Interviewer: The target is a PpiC domain-containing protein from Pseudomonadota: MAPGDHSLPIQSGSGFHIIRLNEVRGVEPVLEDQMRIRHILLRPNELMDAPAVRQRLTGLRDDILAGDEFAAVARSVSEDPVSAADGGDLGWTPRGVFVPEFEQVIDTLEIGQLSLPFETRYGWHIAELLETRTHDTTDEVRELQCVERVRASKMEEEQMLWLRRLRDEAFVEIRL

The starting minibinder is: QRHLSLYQQFQRAIEAAKDAPGQLKDEEEVERYKEDLRRKFPLMGGKQGRLMERTLEALEEAVRRRQ

Backbone model:
Amino acid sequence: MAPGDHSLPIQSGSGFHIIRLNEVRGVEPVLEDQMRIRHILLRPNELMDAPAVRQRLTGLRDDILAGDEFAAVARSVSEDPVSAADGGDLGWTPRGVFVPEFEQVIDTLEIGQLSLPFETRYGWHIAELLETRTHDTTDEVRELQCVERVRASKMEEEQMLWLRRLRDEAFVEIRL
Amino acid sequence: QRHLSLYQQFQRAIEAAKDAPGQLKDEEEVERYKEDLRRKFPLMGGKQGRLMERTLEALEEAVRRRQ
């Protein structure tokens, strides 16, 4: 949003600022489809090749369907350092952010459904779709935009200081 | 909520990487940093994966120019 809703030519009143519309600005939230997923990752290695890893994941899936707690299994065996301690939970994630192999499997799941073992470039997985939602991410988007503006300003300031330093160094050499 | 999602952790890691060149001494430290980031976020694909790779390339270039 133009934070300065008070000075932009497209804003106007109160009717709000808008078209006036509401202008205008800020008038439309940023909505995003999100999903909440948990998964277990196992990677083939010298002791356990891909078919063996896939078969191990099939067994874990069967155990979970028979009553084992997914989160406890993930904490015990998952090799994903980001999510294992959280029971495999990846948290709320926008749709379309994961690698295609992962997204394609998730797209086939109903809420509460646990996938068959599947492969990505990073290893083998089973995954469960926990929830979906449409989330208003307007504040998060604005915050990220603000961080980028601050970084750009700091980069410009650092470049100016660097250039000033080079000029001062050259000046000193000339005078010496 | 105090626990960050994988995606939020990724976003923060990308921002940190943009500020990291001053923290890295040479190309060896850069390669370790790149490996660590790739190992932590292997599930990020599409535009997010490309963003990560561009960010790491910029970090590598910034360190190289300082040397």
């Amino acid at each position: 949003m133009a934070p300065g809703d008070h000075s932009l030519p497209i804003q106007s009143g109160s009717g709000f600022h808008i078209i006036r519309l509401n202008e205008v600005r800020g008038v439309e939230p940023v909505l995003e489809d999100q999903m909440r997923i948990r998964h277990i990752l196992l990677r083939p290695n010298e002791l356990m090749d891909a078919p063996a890893v896939r078969q191990r994941l099939t067994g874990l899936r069967d155990d979970i369907l028979a009553g084992d707690e997914f989160a406890a299994v993930a904490r015990s065996v998952s090799e994903d350092p980001v999510s294992a301690a959280d029971g495999g939970d990846l948290g709320w994630t926008p749709r379309g952010v994961f690698v295609p192999e992962f997204e394609q499997v998730i797209d086939t799941l109903e809420i509460g459904q646990l996938s068959l073992p599947f492969e990505t470039r990073y290893g083998w997985h089973i995954a469960e779709l926990l929830e979906t939602r449409t989330h208003d991410t307007t504040d998060e988007v604005r915050e990220l935009q603000c961080v980028e503006r601050v970084r750009a300003s700091k980069m410009e300031e650092e470049q100016m200081l660097w250039l000033r330093r080079l000029r001062d160094e050259a000046f000193v050499e000339i005078r010496l | 909520q105090r626990h960050l999602s994988l995606y939020q952790q990724f976003q923060r890691a990308i921002e940190a990487a943009k500020d990291a060149p001053g923290q890295l001494k040479d190309e060896e430290e850069v390669e370790r940093y790149k490996e660590d980031l790739r190992r932590k976020f292997p599930l990020m694909g599409g535009k997010q994966g490309r963003l990560m790779e561009r960010t790491l390339e910029a970090l590598e270039e910034a360190v190289r120019r300082r040397q």

Designer: Every structure and outcome here is computed, not measured.

Interviewer: Take S5Y with Q48K. Binder S5 rests on target G91 and hydrogen-bonds to W92's backbone; binder Q48 touches target V97.

Designer: The calculation strongly disfavors the pair and finds no reliable pose. Tyrosine may be too bulky beside that backbone, though the lysine could also be responsible.

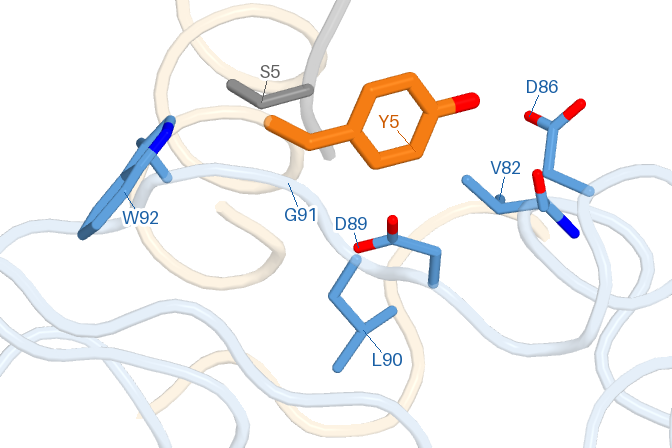
S5Y overlaid on the parent's pose near G91 and W92, with the old side chain gray, the new orange and target residues blue. Throughout, dashed lines are the polar contacts of just the one model drawn; the discussion ignores those that don't recur across predictions.

Interviewer: What about P42E? This loop proline lies against target Y122, with a backbone hydrogen bond to it.

Designer: It is heavily disfavored, with no trustworthy placement. Glutamate probably suits that aromatic neighbor poorly.

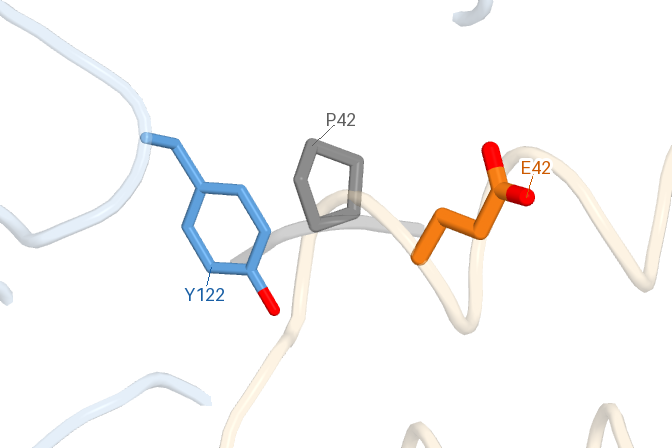
P42E beside target Y122.

Interviewer: And D19S with L43Y? D19 forms a salt bridge with target R151. L43 contacts target F98 and F102 and bonds backbone to backbone with V99.

Designer: The variant is strongly disfavored and the docking uncertain. Either the lost charge pair or crowding by tyrosine could explain it.

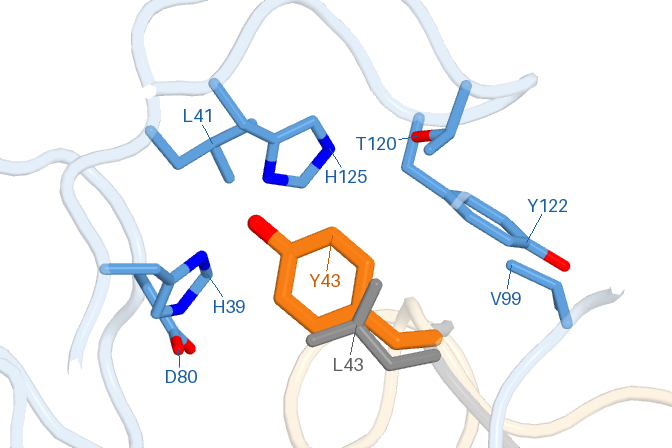
L43Y overlaid on the parent's pose near target L41, V99 and H125.

Interviewer: How does G45P fare? The loop glycine shares a backbone hydrogen bond with target V97.

Designer: The calculation disfavors it sharply, leaving no dependable pose. Proline lacks an amide hydrogen and restricts the backbone, so it likely disrupts that pairing.

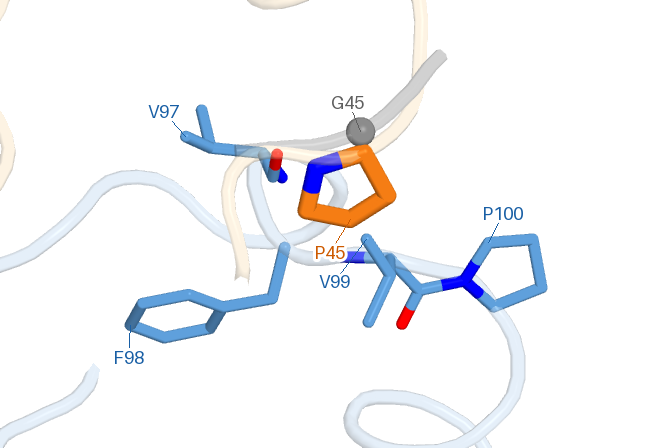
G45P overlaid on the parent's pose near target V97 and F98.

Interviewer: Suppose L43Y accompanies E15V. In the first helix, E15 touches target L144 and bonds to R151, but sits near the like-charged E148.

Designer: This is also strongly disfavored, without a credible pose. Suspicion falls on the recurring L43Y, though it never appears alone.

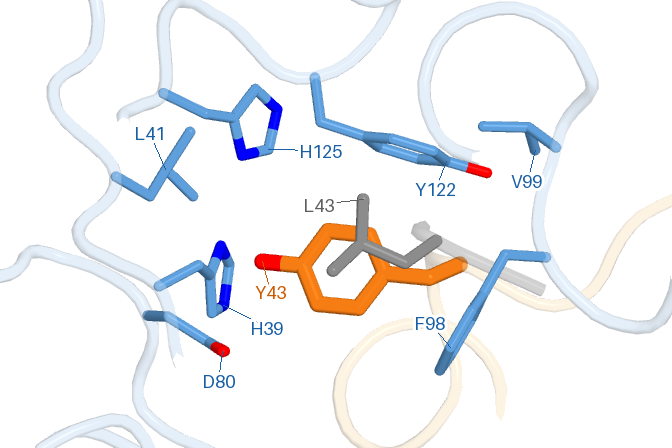
L43Y near target L41, F98 and H125.

Interviewer: Consider K18L with K40I. K18 pairs with target E148 and lies against R151; K40, in the second helix, touches target V82.

Designer: They are heavily disfavored, and the binder has no convincing position. Losing the E148 salt bridge may matter, but the effects are inseparable.

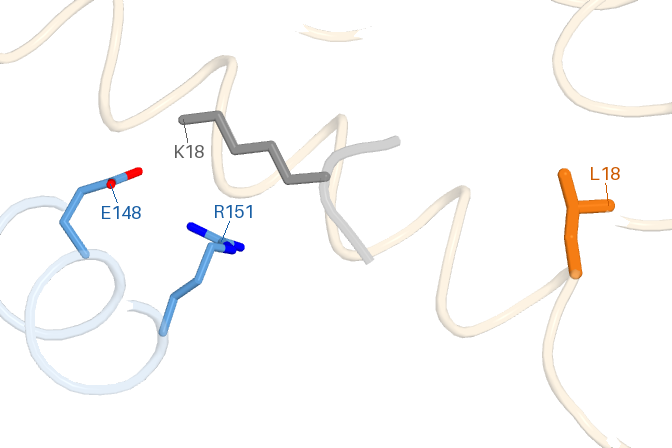
K18L overlaid on the parent's pose near target E148 and R151.

Interviewer: What if E15Q and K18V replace both those charges facing target E148 and R151?

Designer: The calculation strongly disfavors that. The binder shifts: Q15 only grazes E148, V18 has no stable contact, and M44 gains target F98. The lost salt bridges may have helped position the helix.

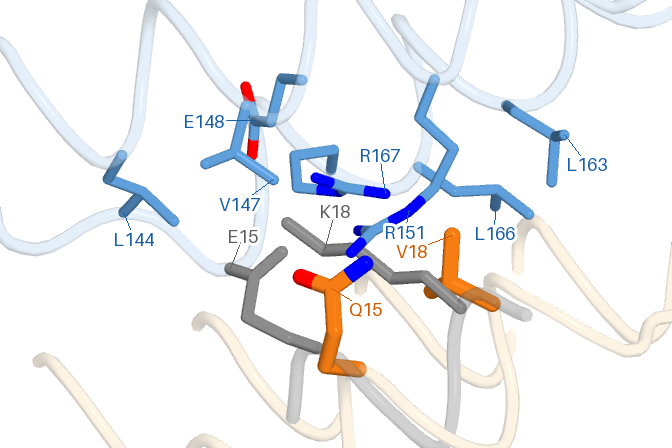
E15Q and K18V with target L144, E148 and R151.

Interviewer: And E15M with K40V, at the positions touching target L144, R151 and V82?

Designer: This variant is plainly disfavored. In a shifted pose, M15 meets target V147 and E148, V40 meets L163, and K18 leaves R151. The new nonpolar contacts apparently don't compensate for the displacement.

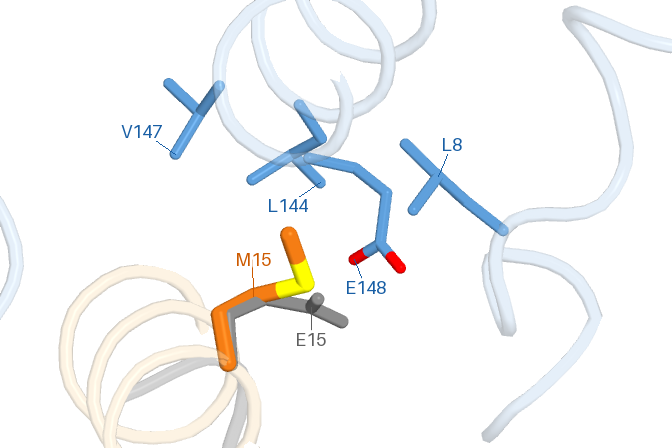
E15M near target V147 and E148, with the parent overlaid on the new pose.

Interviewer: How about Q11R with R50E? Q11 brushes target L144, while R50, in the third helix, has no lasting target contact.

Designer: The calculation favors the pair, which becomes the parent. R11 still only brushes L144, E50 stays clear of the target, and M44 loses V97. These contacts don't explain the gain.

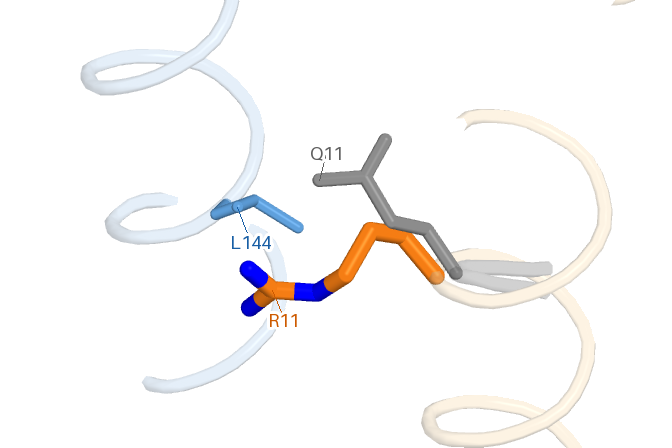
Q11R beside target L144.

Interviewer: What does Q9R do? The glutamine scarcely reaches target V82.

Designer: The calculation is indifferent, so Q9 stays. Arginine bonds to V82's backbone and pairs with target D86, while S5 gains packing on W92. The cost of shedding water may offset the polar bonds.

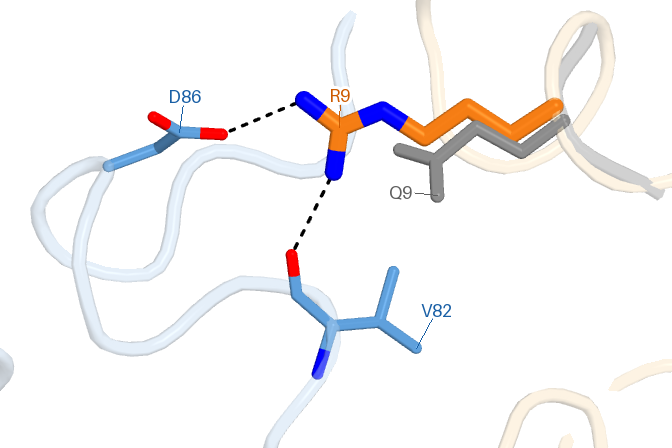
Q9R with target V82 and D86.

Interviewer: Take Y7R with K18F. Y7 lies on target P94 and V97; K18 contacts target E148 and R151.

Designer: That combination is strongly disfavored, with no reliable pose. It puts charge on a nonpolar patch and removes a salt bridge; either could hurt.

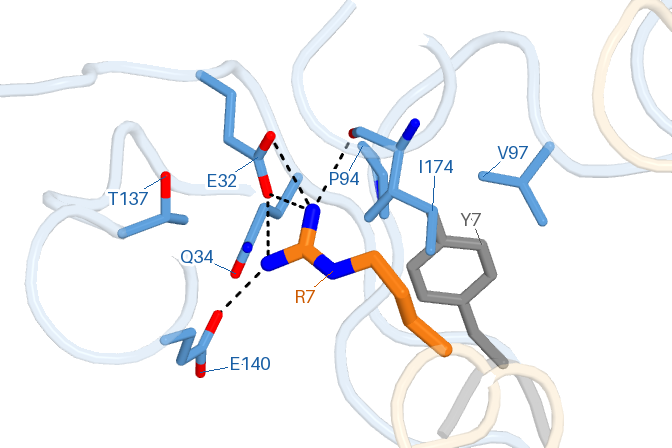
Y7R near target P94, V97 and E140.

Interviewer: And P42Y, where the proline rests on target Y122?

Designer: This one is favored and carried forward. Tyrosine keeps Y122, packs against target D80 and hydrogen-bonds to it, while L43 gains target L90. A ring with a polar tip seems to suit this mixed aromatic and acidic site.

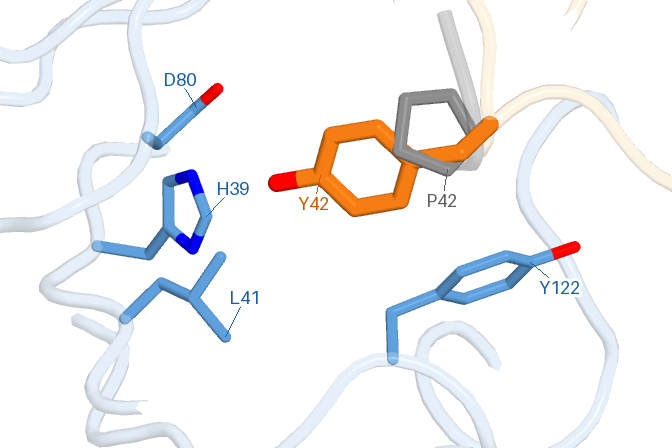
P42Y with target D80 and Y122.

Interviewer: What about Y7F with E29D? Y7 covers target T93, P94 and V97; E29 makes no steady target contact.

Designer: They are neither favored nor disfavored, and the parent stands. F7 keeps P94 and V97, and D29 remains off the interface. The hydroxyl looks dispensable.

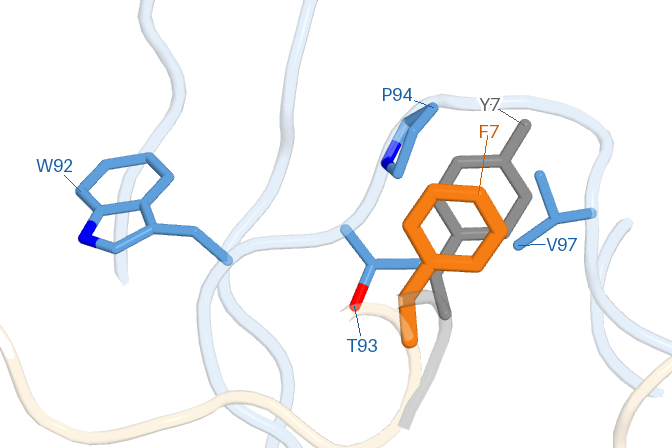
Y7F near target T93, P94 and V97.

Interviewer: Consider E15A with E27R. E15 touches target L144 and V147 and pairs with R151; E27 has no regular target partner.

Designer: The calculation sees little difference, so neither is kept. The pose moves, neither new residue holds a contact, and K18 leaves R151. E15 thus seems replaceable, perhaps because repulsion from E148 offsets its salt bridge.

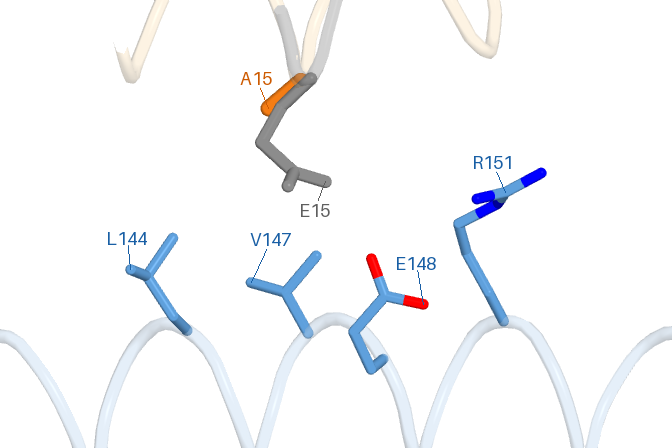
E15A near target L144, E148 and R151.

Interviewer: Suppose Y7F, over target T93, P94 and V97, comes with M44F. That loop methionine touches target F98.

Designer: The calculation favors this variant, making it the parent. F7 retains those contacts, and F44 covers both V97 and F98. Y42 gains a backbone bond to Y122, while L6 loses packing on L90. Since the earlier Y7F variant is neutral, broader packing by F44 is the likelier cause, though it isn't isolated.

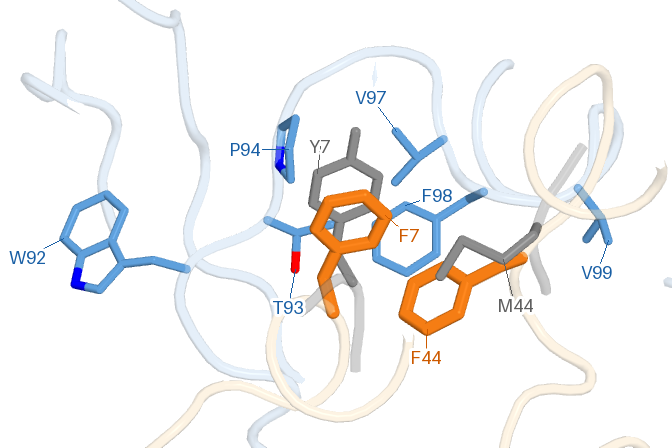
Y7F and M44F with target P94, V97 and F98.

Interviewer: How do E15Q and Y42H fare? E15 engages target L144 and R151; Y42 packs against and bonds to target D80 and Y122.

Designer: They are plainly disfavored. Q15 only skims L144, E148 and R151. H42 keeps the hydrogen bonds and Y122 contact but stops packing on D80, and S5 loses packing on W92. The smaller ring may fit less well, although E15Q could contribute.

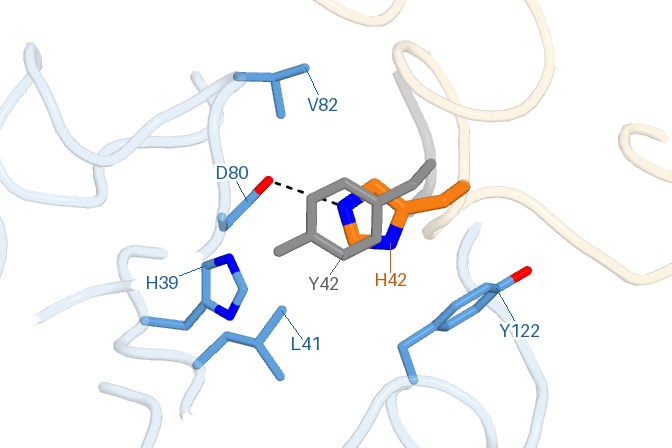
Y42H with target D80 and Y122.

Interviewer: And Q48E, where the glutamine touches target V97?

Designer: The calculation has no preference, so Q48 remains. Glutamate still touches V97, plausibly because its shape is similar. Elsewhere, R11 pairs with target E32 and S5 loses packing on W92.

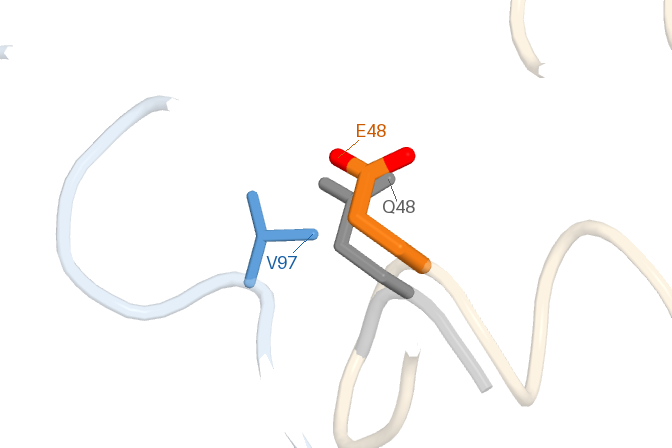
Q48E beside target V97.

Interviewer: Which design comes out best overall?

Designer: The one carrying Y7F, Q11R, P42Y, M44F and R50E. The calculation strongly favors it over the start and models its interface confidently: QRHLSLFQQFRRAIEAAKDAPGQLKDEEEVERYKEDLRRKFYLFGGKQGELMERTLEALEEAVRRRQ

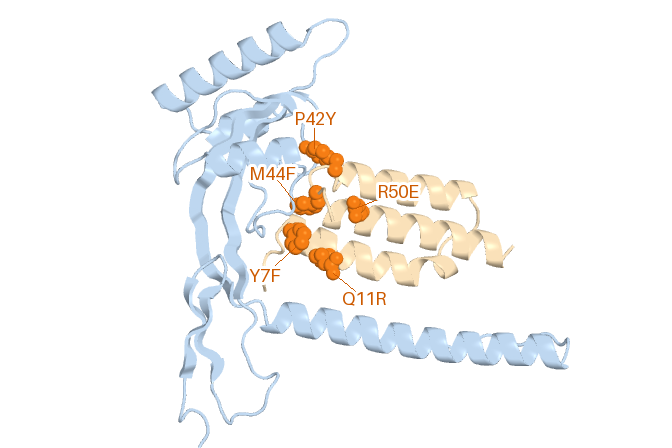
The final complex, target pale blue and binder pale orange, with changed side chains as orange spheres.

Interviewer: What does this target want from a binder?

Designer: The predictions favor nonpolar packing on its loops, anchored by backbone hydrogen bonds. In the binder, that means tyrosine at 42 against target D80 and Y122, leucine at 43 against L90, F98 and F102, phenylalanine at 44 over V97 and F98, and glycine at 45 bonding to V97. Near the N terminus, they support a small S5 beside target G91 and W92, L6 pairing with L90's backbone, and an aromatic ring at 7 over P94 and V97.

Along the target's helix, the favored design uses complementary charges: binder R2 with E140, R12 with E143, and E15 and D19 with R151. E15 appears negotiable, and an extra salt bridge need not help.

The clearest things to avoid are glutamate at 42 and proline at 45. Tyrosine at 5 or 43, arginine at 7, and nonpolar replacements for K18 or K40 also look risky, though that evidence comes only from paired mutations.